Let's begin with the surface the nanobody covered: a patch of helices and loops where leucines, isoleucines and a phenylalanine sat among glutamates, an arginine and exposed backbone. It belonged to our target, the bacteriophage CI repressor protein from Leptospira, or possibly one domain of it.

Here is the target: MQGNKIQISEFMRDRLITLINLLGLNQKEFCESVNISPSRLSEVMNGRTLNLSADAMIDIMRIHRVNANWLLTGEGDIFNPITPLTGKSKAEKIATLESLRQFRKKTLTRETLDIIERKPESVELIKLLLKVDTEKYPQLKTILKSFVQTG

And here is the starting nanobody: EVQLVESGGGVVQPGGSLRLSCAASGFISKILISYWYRQAAGIERELIASINPLGIFEYADSVKGRFTISRDNSENTMYLQMNSLRAEDTGLYYCVKYTLRPGSKRPLEEVWGQGTLVTVSS

In silico complex, binder last:
């Protein structure tokens, strides 16, 4: 019966990528902010482990105010509000939630979405890029440009 | 070493307004999430507003619609505009920032200012 939960790691690693982008951080900065090792993050990103530890998730929630239920399951908003929705009208609750969803959508680049839609094989390359120190990105860009058709 | 200095507190009548400032100085690689807290005498501190690097804001119900958090483009100064002040808003107001220091074994720092007193009295 536990086989139904083996796909949680795929959803969590995708949500972590989304979260890190929404925080405006690279992976190194993210790991530093929540006191987890790059190797522990990599184990989730590679699918070697299903979830981050409870301690890591507590730090993500406390430092970045992330909704743990969203991180674990994908349900709910990414960030916890200070002000709960209690006492708001239905229309105000919907507007608040929609504003948060539009903000999240706005921070993902259209170029990244186009790559995922048109060339799903590129996801593995994106995963590799996320493992590379950002100081090396100019060199990688030069290498990748050599394969891009001019025109 | 990062330092935060709040200013703008004072005495104001109910219904009045104040603008608090929080100026950050020191060597900072990245400012993560920032907060305004307040503390009335004899009560635990209350988180009242937050802002993250992308400008996502949150407010406690007790201040929503009356207080506005903002920052300048340099992110060195954060503000709290407080309108329609009430007696229950009286207290010490603290800014808090989580920051990263490059090259440190402990790069995450939680930094508090000294607080600025707001008194709302008739």
């Amino acid at each position: 019966m536990q086989g139904n939960k083996i796909q949680i790691s795929e959803f969590m690693r995708d949500r972590l990528i989304t979260l890190i982008n929404l925080l405006g951080l690279n992976q190194k900065e993210f790991c530093e902010s929540v006191n987890i090792s790059p190797s522990r993050l990599s184990e989730v990103m590679n699918g070697r482990t299903l979830n981050l530890s409870a301690d890591a998730m507590i730090d993500i929630m406390r430092i970045h105010r992330v909704n743990a239920n969203w991180l674990l399951t994908g349900e709910g908003d990414i960030f916890n509000p200070i002000t709960p929705l209690t006492g708001k009208s239905k229309a105000e609750k919907i507007a608040t939630l929609e504003s948060l969803r539009q903000f999240r959508k706005k921070t993902l680049t259209r170029e990244t979405l186009d790559i995922i839609e048109r060339k799903p094989e590129s996801v593995e390359l994106i995963k590799l890029l996320l493992k590379v120190d950002t100081e090396k990105y100019p060199q990688l860009k030069t290498i990748l440009k050599s394969f891009v058709q001019t025109g | 070493e990062v330092q935060l200095v709040e200013s703008g507190g004072g005495v104001v009548q109910p219904g009045g307004s104040l603008r608090l400032s929080c100026a950050a100085s020191g060597f900072i690689s990245k400012i993560l999430i920032s907060y305004w807290y307040r503390q009335a005498a004899g009560i635990e501190r209350e988180l009242i507003a937050s802002i993250n690097p992308l400008g996502i804001f949150e407010y406690a119900d007790s201040v929503k619609g009356r207080f506005t958090i903002s920052r300048d483009n340099s992110e060195n100064t954060m503000y709290l505009q407080m309108n329609s002040l009430r007696a229950e808003d009286t207290g010490l107001y603290y800014c808090v920032k989580y920051t990263l220091r490059p090259g440190s074994k402990r790069p995450l720092e939680e930094v508090w200012g000294q607080g600025t007193l707001v008194t709302v009295s008739s």

Every structure and binding effect we'll discuss was estimated by modeling, and none has been tested experimentally. Residues are numbered sequentially along each chain, without an antibody numbering scheme. Each mutant was made from the best design so far, which I'll call the parent, and compared with it.

## Mutant 1: L54K and Y59R

With L54K and Y59R, both in CDR2, the nanobody was predicted to bind better, and this became the parent. The pose shifted: leucine had rested on target L22, whereas lysine lay against G24. Position 59 only grazed the target before and after. The shift also brought binder E44 near the like-charged target E92, so the contacts offered no clear explanation, and we can't credit either edit alone.

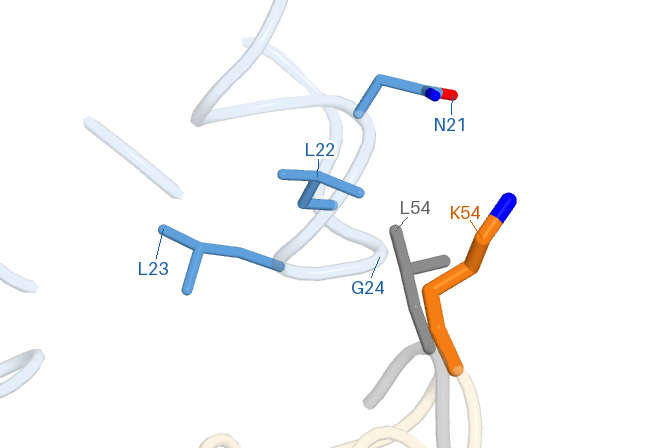
L54K near target N21, L22, L23 and G24, with the old binder laid onto the new pose, the old side chain gray, the new one orange and target residues blue. The close-ups each come from a single predicted structure, whose polar contacts are dashed; the text goes by what most predictions agree on, which may be fewer bonds.

## Mutant 2: L32S and F57G

L32S in CDR1 and F57G in CDR2 were together expected to hurt badly. Binder L32 had nestled against target L25 and S33, while F57 had no consistent partner. The mutant could not be placed reliably. A small, polar serine may have given up hydrophobic contact, and glycine may have loosened CDR2.

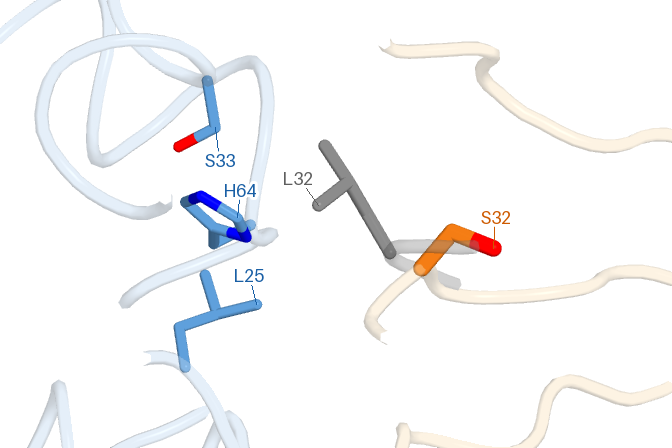
L32S, overlaid on the parent's pose, beside target L25, S33 and H64.

## Mutant 3: N52V and R59W

The CDR2 pair N52V and R59W gave a mutant predicted to bind far worse. Binder N52 had hydrogen-bonded to the backbone of target L22, and R59 had brushed target I82. No dependable pose emerged, but valine's side chain cannot hydrogen-bond, which offers one plausible cause.

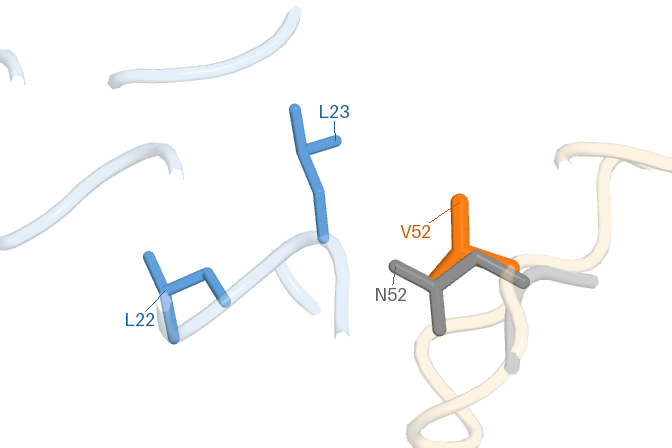
N52V, overlaid on the parent's pose, beside target L22 and L23.

## Mutant 4: K30A and R59F

Next came K30A in CDR1 with R59F, a combination expected to hurt greatly. Binder K30 had done two jobs, bonding to the backbone of target G24 and lying along L25 and E29. Alanine is presumably too short for either, although the mutant's placement was uncertain and R59F may have contributed.

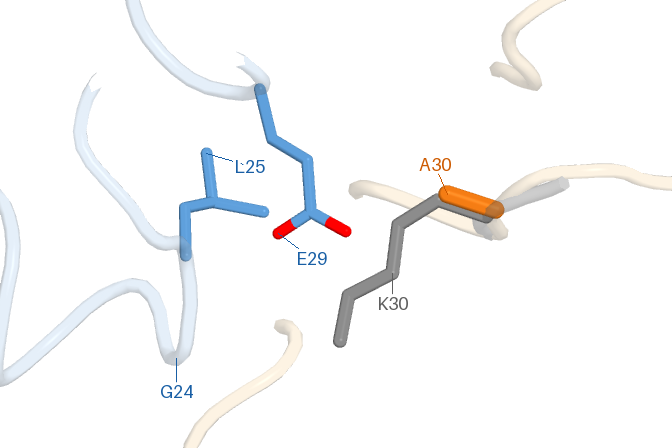
K30A, overlaid on the parent's pose, beside target G24, L25 and E29.

## Mutant 5: K30N and F57Q

The mutant carrying K30N and F57Q was predicted to bind much worse. It had no trustworthy pose. Asparagine can donate a hydrogen bond, but it may lack lysine's reach to target G24. Binder F57 had no stable target contact, so any cost of replacing it was probably indirect.

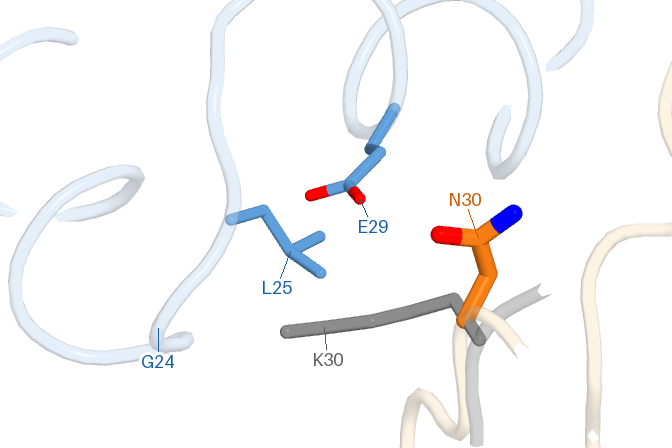
K30N, overlaid on the parent's pose, beside target G24, L25 and E29.

## Mutant 6: L108V

On its own, L108V in CDR3 was expected to help, and it was carried forward. Leucine had leaned on target I63, and the shorter valine settled against S33. The close approach of binder E44 to target E92 also disappeared. A better local fit, relief of that repulsion, or both could account for the gain.

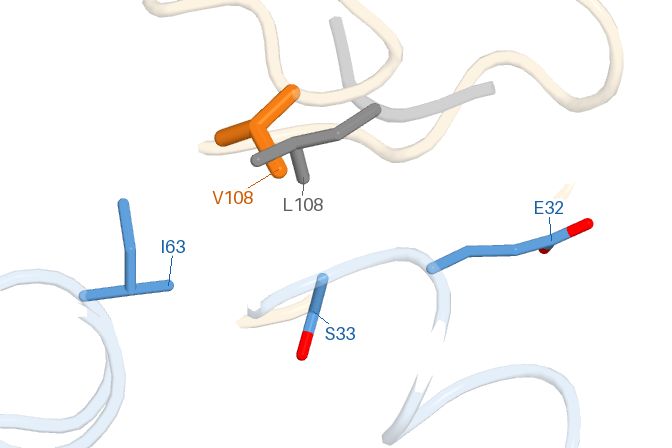
L108V beside target E32, S33 and I63.

## Mutant 7: R59W and Y98M

Combining R59W with Y98M in CDR3 gave a nanobody predicted to bind far worse. Position 59 skimmed target I82 before and after, and position 98 did the same at target I63. These contacts left the loss unexplained.

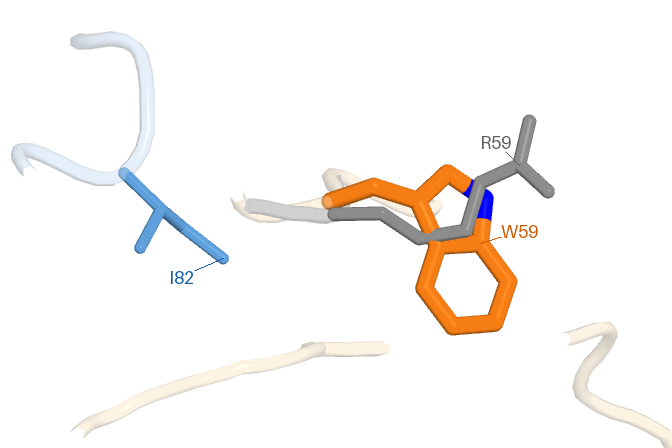
R59W beside target I82.

## Mutant 8: S50V and P107R

S50V in CDR2 and P107R in CDR3 were jointly expected to hurt. Valine turned glancing contacts with target R65 and I82 into closer packing. Arginine formed a salt bridge with target E32, which proline had hardly reached, and binder P53 gained contact with target G24. Notice that added contacts did not make a better design. Perhaps stripping water from the charges, or crowding at position 50, cost more than it returned.

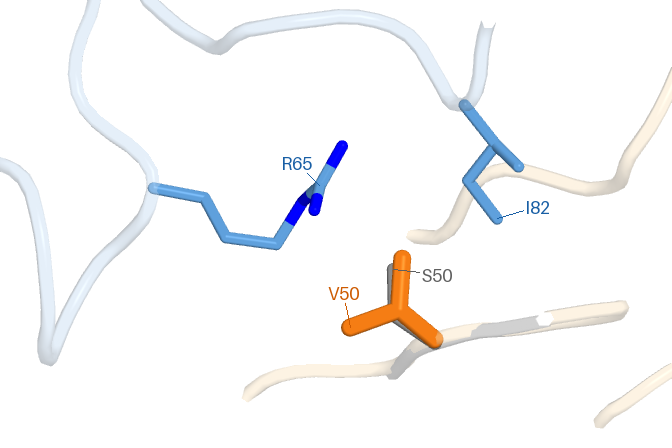
S50V beside target R65 and I82, with the parent superimposed on the new pose.

## Mutant 9: I56L and L100Y

With I56L in CDR2 and L100Y in CDR3, the design was predicted to bind much worse. Binder I56 had sat against the hydrophobic target residues L22 and F79, and L100 against target E29, E32 and S33. The mutant found no convincing pose. Tyrosine may have been too bulky for that helix face, or leucine's different branching may have fitted poorly at 56.

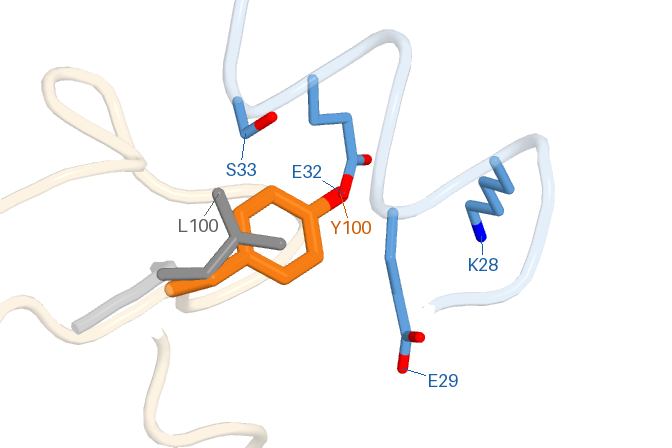
L100Y, overlaid on the parent's pose, beside target K28, E29, E32 and S33.

## Mutant 10: K54H and L100T

Pairing K54H with L100T was expected to hurt severely. In this parent, binder K54 hydrogen-bonded to target N21 and touched L22. With no reliable mutant pose, we can only infer that histidine lacked lysine's reach, or that the smaller, polar threonine covered the helix around target E29 less well.

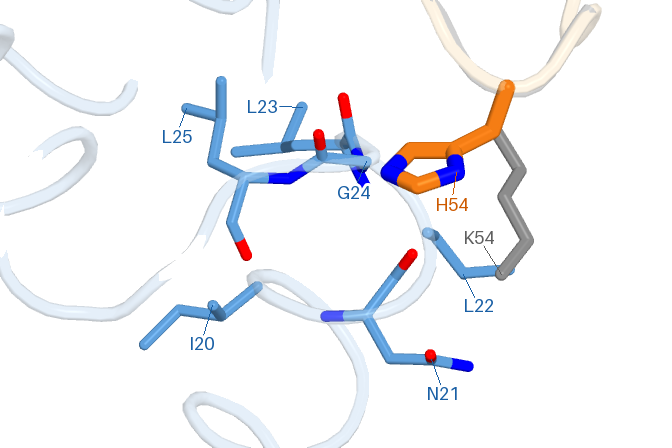
K54H, overlaid on the parent's pose, beside target I20 through L25.

## Mutant 11: E58Q and T99V

E58Q in CDR2 and T99V in CDR3 produced a design predicted to bind better, which became the parent. Glutamine kept the contact with target I82 and added a hydrogen bond to the backbone of N80; its amide can donate where glutamate cannot. Binder P53 also came to rest on target G24. Position 99 had no lasting target contact with either side chain. This comparison alone could not tell us which edit mattered.

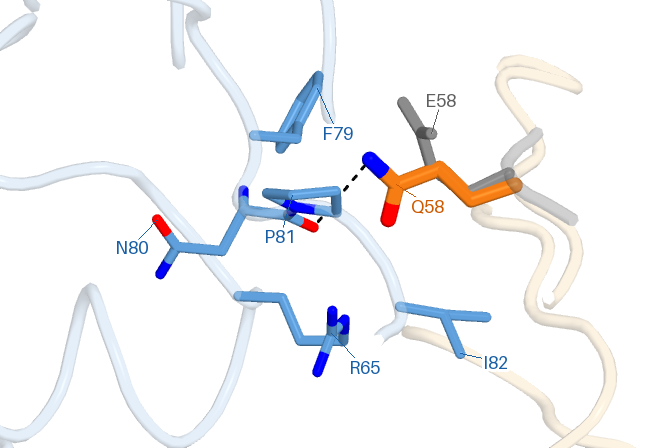
E58Q beside target R65, F79, N80, P81 and I82.

## Mutant 12: P53G and Q58Y

Two CDR2 edits, P53G and Q58Y, were expected to hurt a great deal. Proline had fitted against target L23 and G24, and glutamine had engaged target N80 and I82. The mutant's position was unresolved. Glycine may have sacrificed both packing and loop rigidity, while tyrosine may have been too large.

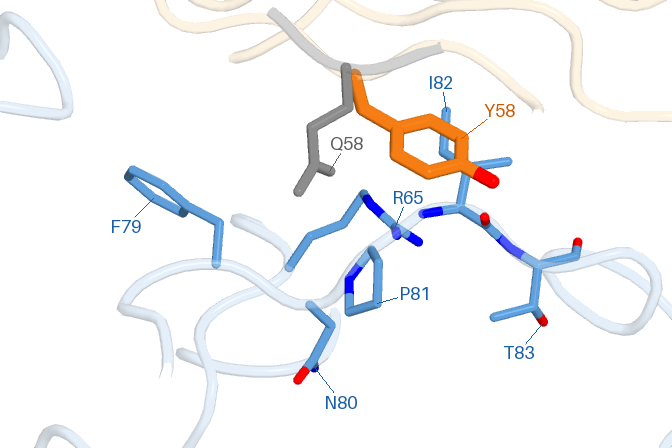
Q58Y, overlaid on the parent's pose, beside target R65 and F79 through T83.

## Mutant 13: N52E and K54L

After N52E and K54L, the nanobody was predicted to bind far worse. The pose moved, with glutamate against target F79 and leucine against L23 and G24. The hydrogen bonds to target N21 and the L22 backbone were gone, and binder P53 left target G24, though binder D61 met target P84. Losing those bonds while placing a charge beside a hydrophobic ring was probably a poor trade.

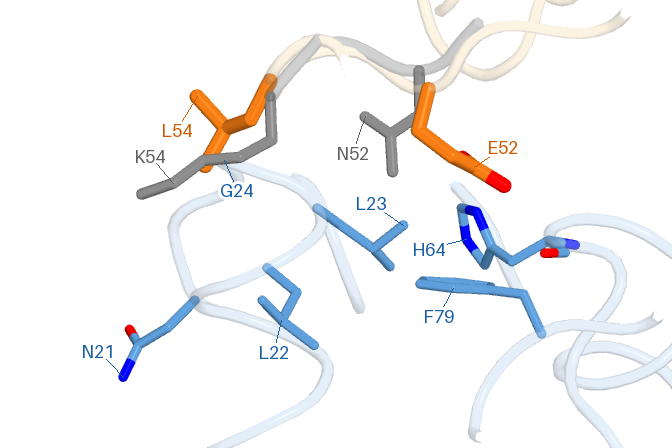
N52E and K54L beside target N21 through G24, H64 and F79, with the parent superimposed on the new pose.

## Mutant 14: N52V and R59F

N52V together with R59F was expected to hurt heavily. Valine contacted target L22, L23 and F79 but lacked asparagine's hydrogen bond, while position 59 remained peripheral. Elsewhere, binder K30 traded packing for a salt bridge with target E29, and binder K54 and Q58 bonded to the target's backbone at L22 and F79, respectively. Binder L32 lost touch with target S33, as did binder P53 with target G24. Every replacement of N52 had now accompanied a large loss, suggesting that its bond mattered, though none came alone.

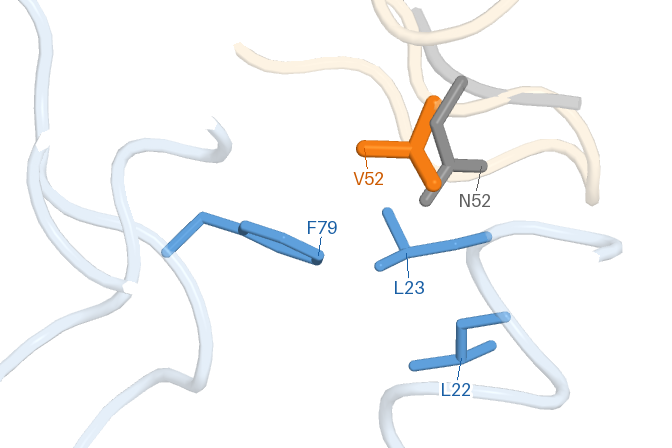
N52V beside target L22, L23 and F79, with the parent superimposed on the new pose.

## Mutant 15: I33Q and I56F

A mutant with I33Q in CDR1 and I56F was predicted to bind worse. Position 33 gave up its packing against target R65 for faint contacts with L23, I63 and H64. Phenylalanine at 56 kept target L22 but lost F79. Binder Y98 gained a hydrogen bond to target R62, and binder V108 reached target I63, apparently without making up for the two isoleucines.

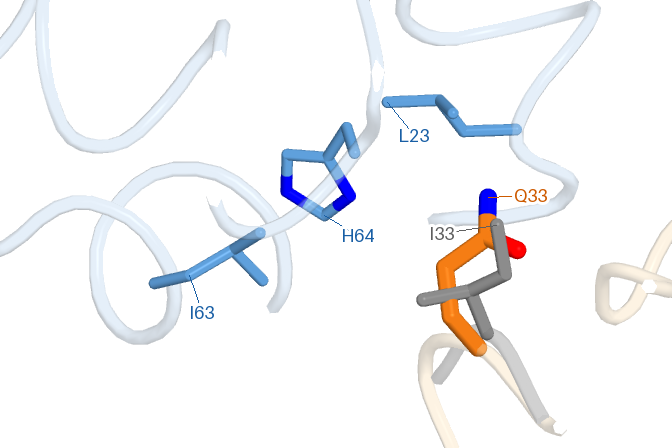
I33Q beside target L23, I63 and H64, with the parent superimposed on the new pose.

## Mutant 16: Q58E

The single reversal Q58E was predicted to bind about as well as the parent, which kept its glutamine. The bond to target N80 vanished while contact with I82 remained. That bond therefore seemed to add little, pointing to T99V as the likelier source of the earlier gain, perhaps through the shape of CDR3.

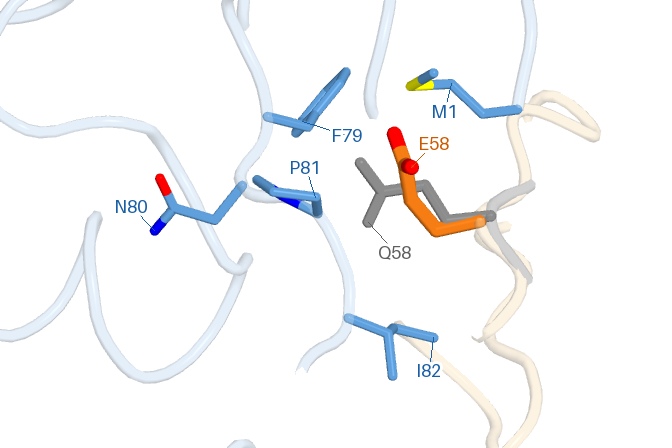
Q58E beside target M1 and F79 through I82, with the parent superimposed on the new pose.

## Mutant 17: P107Y

By itself, P107Y was expected to hurt sharply. Both side chains only grazed target E32, but the pose shifted. Direct contacts did not explain the result. Since the mutant with arginine here also fared worse, proline's rigid ring may have helped hold CDR3 in shape.

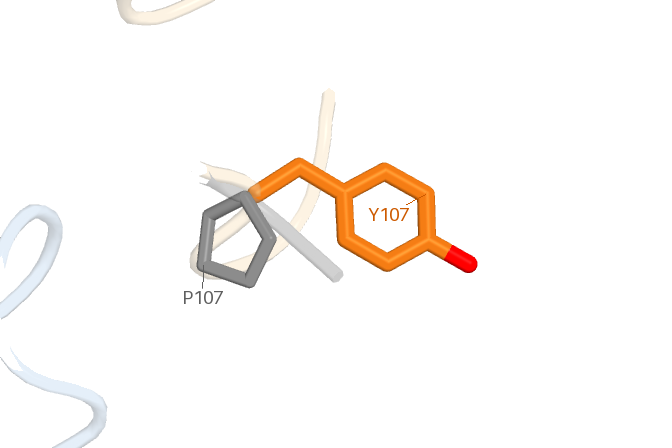
P107Y, with the parent superimposed on the new pose and no target residue near enough to draw.

## What the predictions favored

The best design was mutant 11, carrying L54K, E58Q, Y59R, T99V and L108V, and it was predicted to bind far better than the start.

Here is its sequence: EVQLVESGGGVVQPGGSLRLSCAASGFISKILISYWYRQAAGIERELIASINPKGIFQRADSVKGRFTISRDNSENTMYLQMNSLRAEDTGLYYCVKYVLRPGSKRPVEEVWGQGTLVTVSS

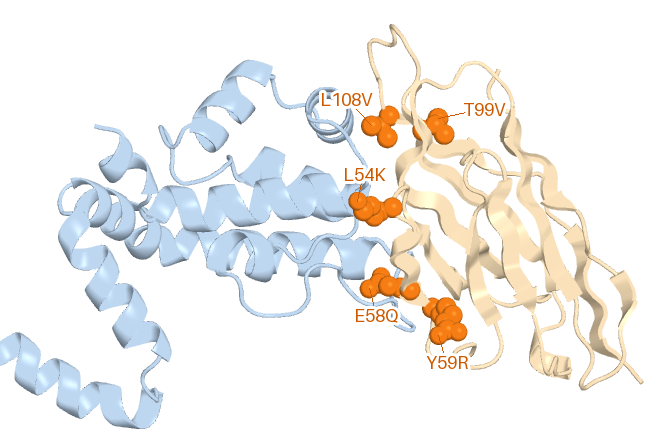
The whole final complex, with the target pale blue, the binder pale orange and side chains that differ from the start as orange spheres.

So what does this target want? Bearing in mind that most edits came in pairs, the predictions favored hydrogen-bond donors reaching the target's N21 to G24 stretch: long lysines at binder positions 30 and 54, and asparagine at 52. Around them, they favored aliphatic packing, with binder L32 on target L25, I33 on target R65, P53 on target L23 and G24, and I56 on target L22 and F79. Binder L100 and the compact V108 covered the helix bearing target S33. Glutamine and glutamate served about equally at 58, against target I82, while binder V99 and P107 may have shaped CDR3.

The predictions argued against shortening K30, replacing N52, making the aliphatic positions polar, or putting aromatic rings at 56, 59, 100 or 107. And an extra salt bridge or hydrogen bond was no guarantee of better predicted binding.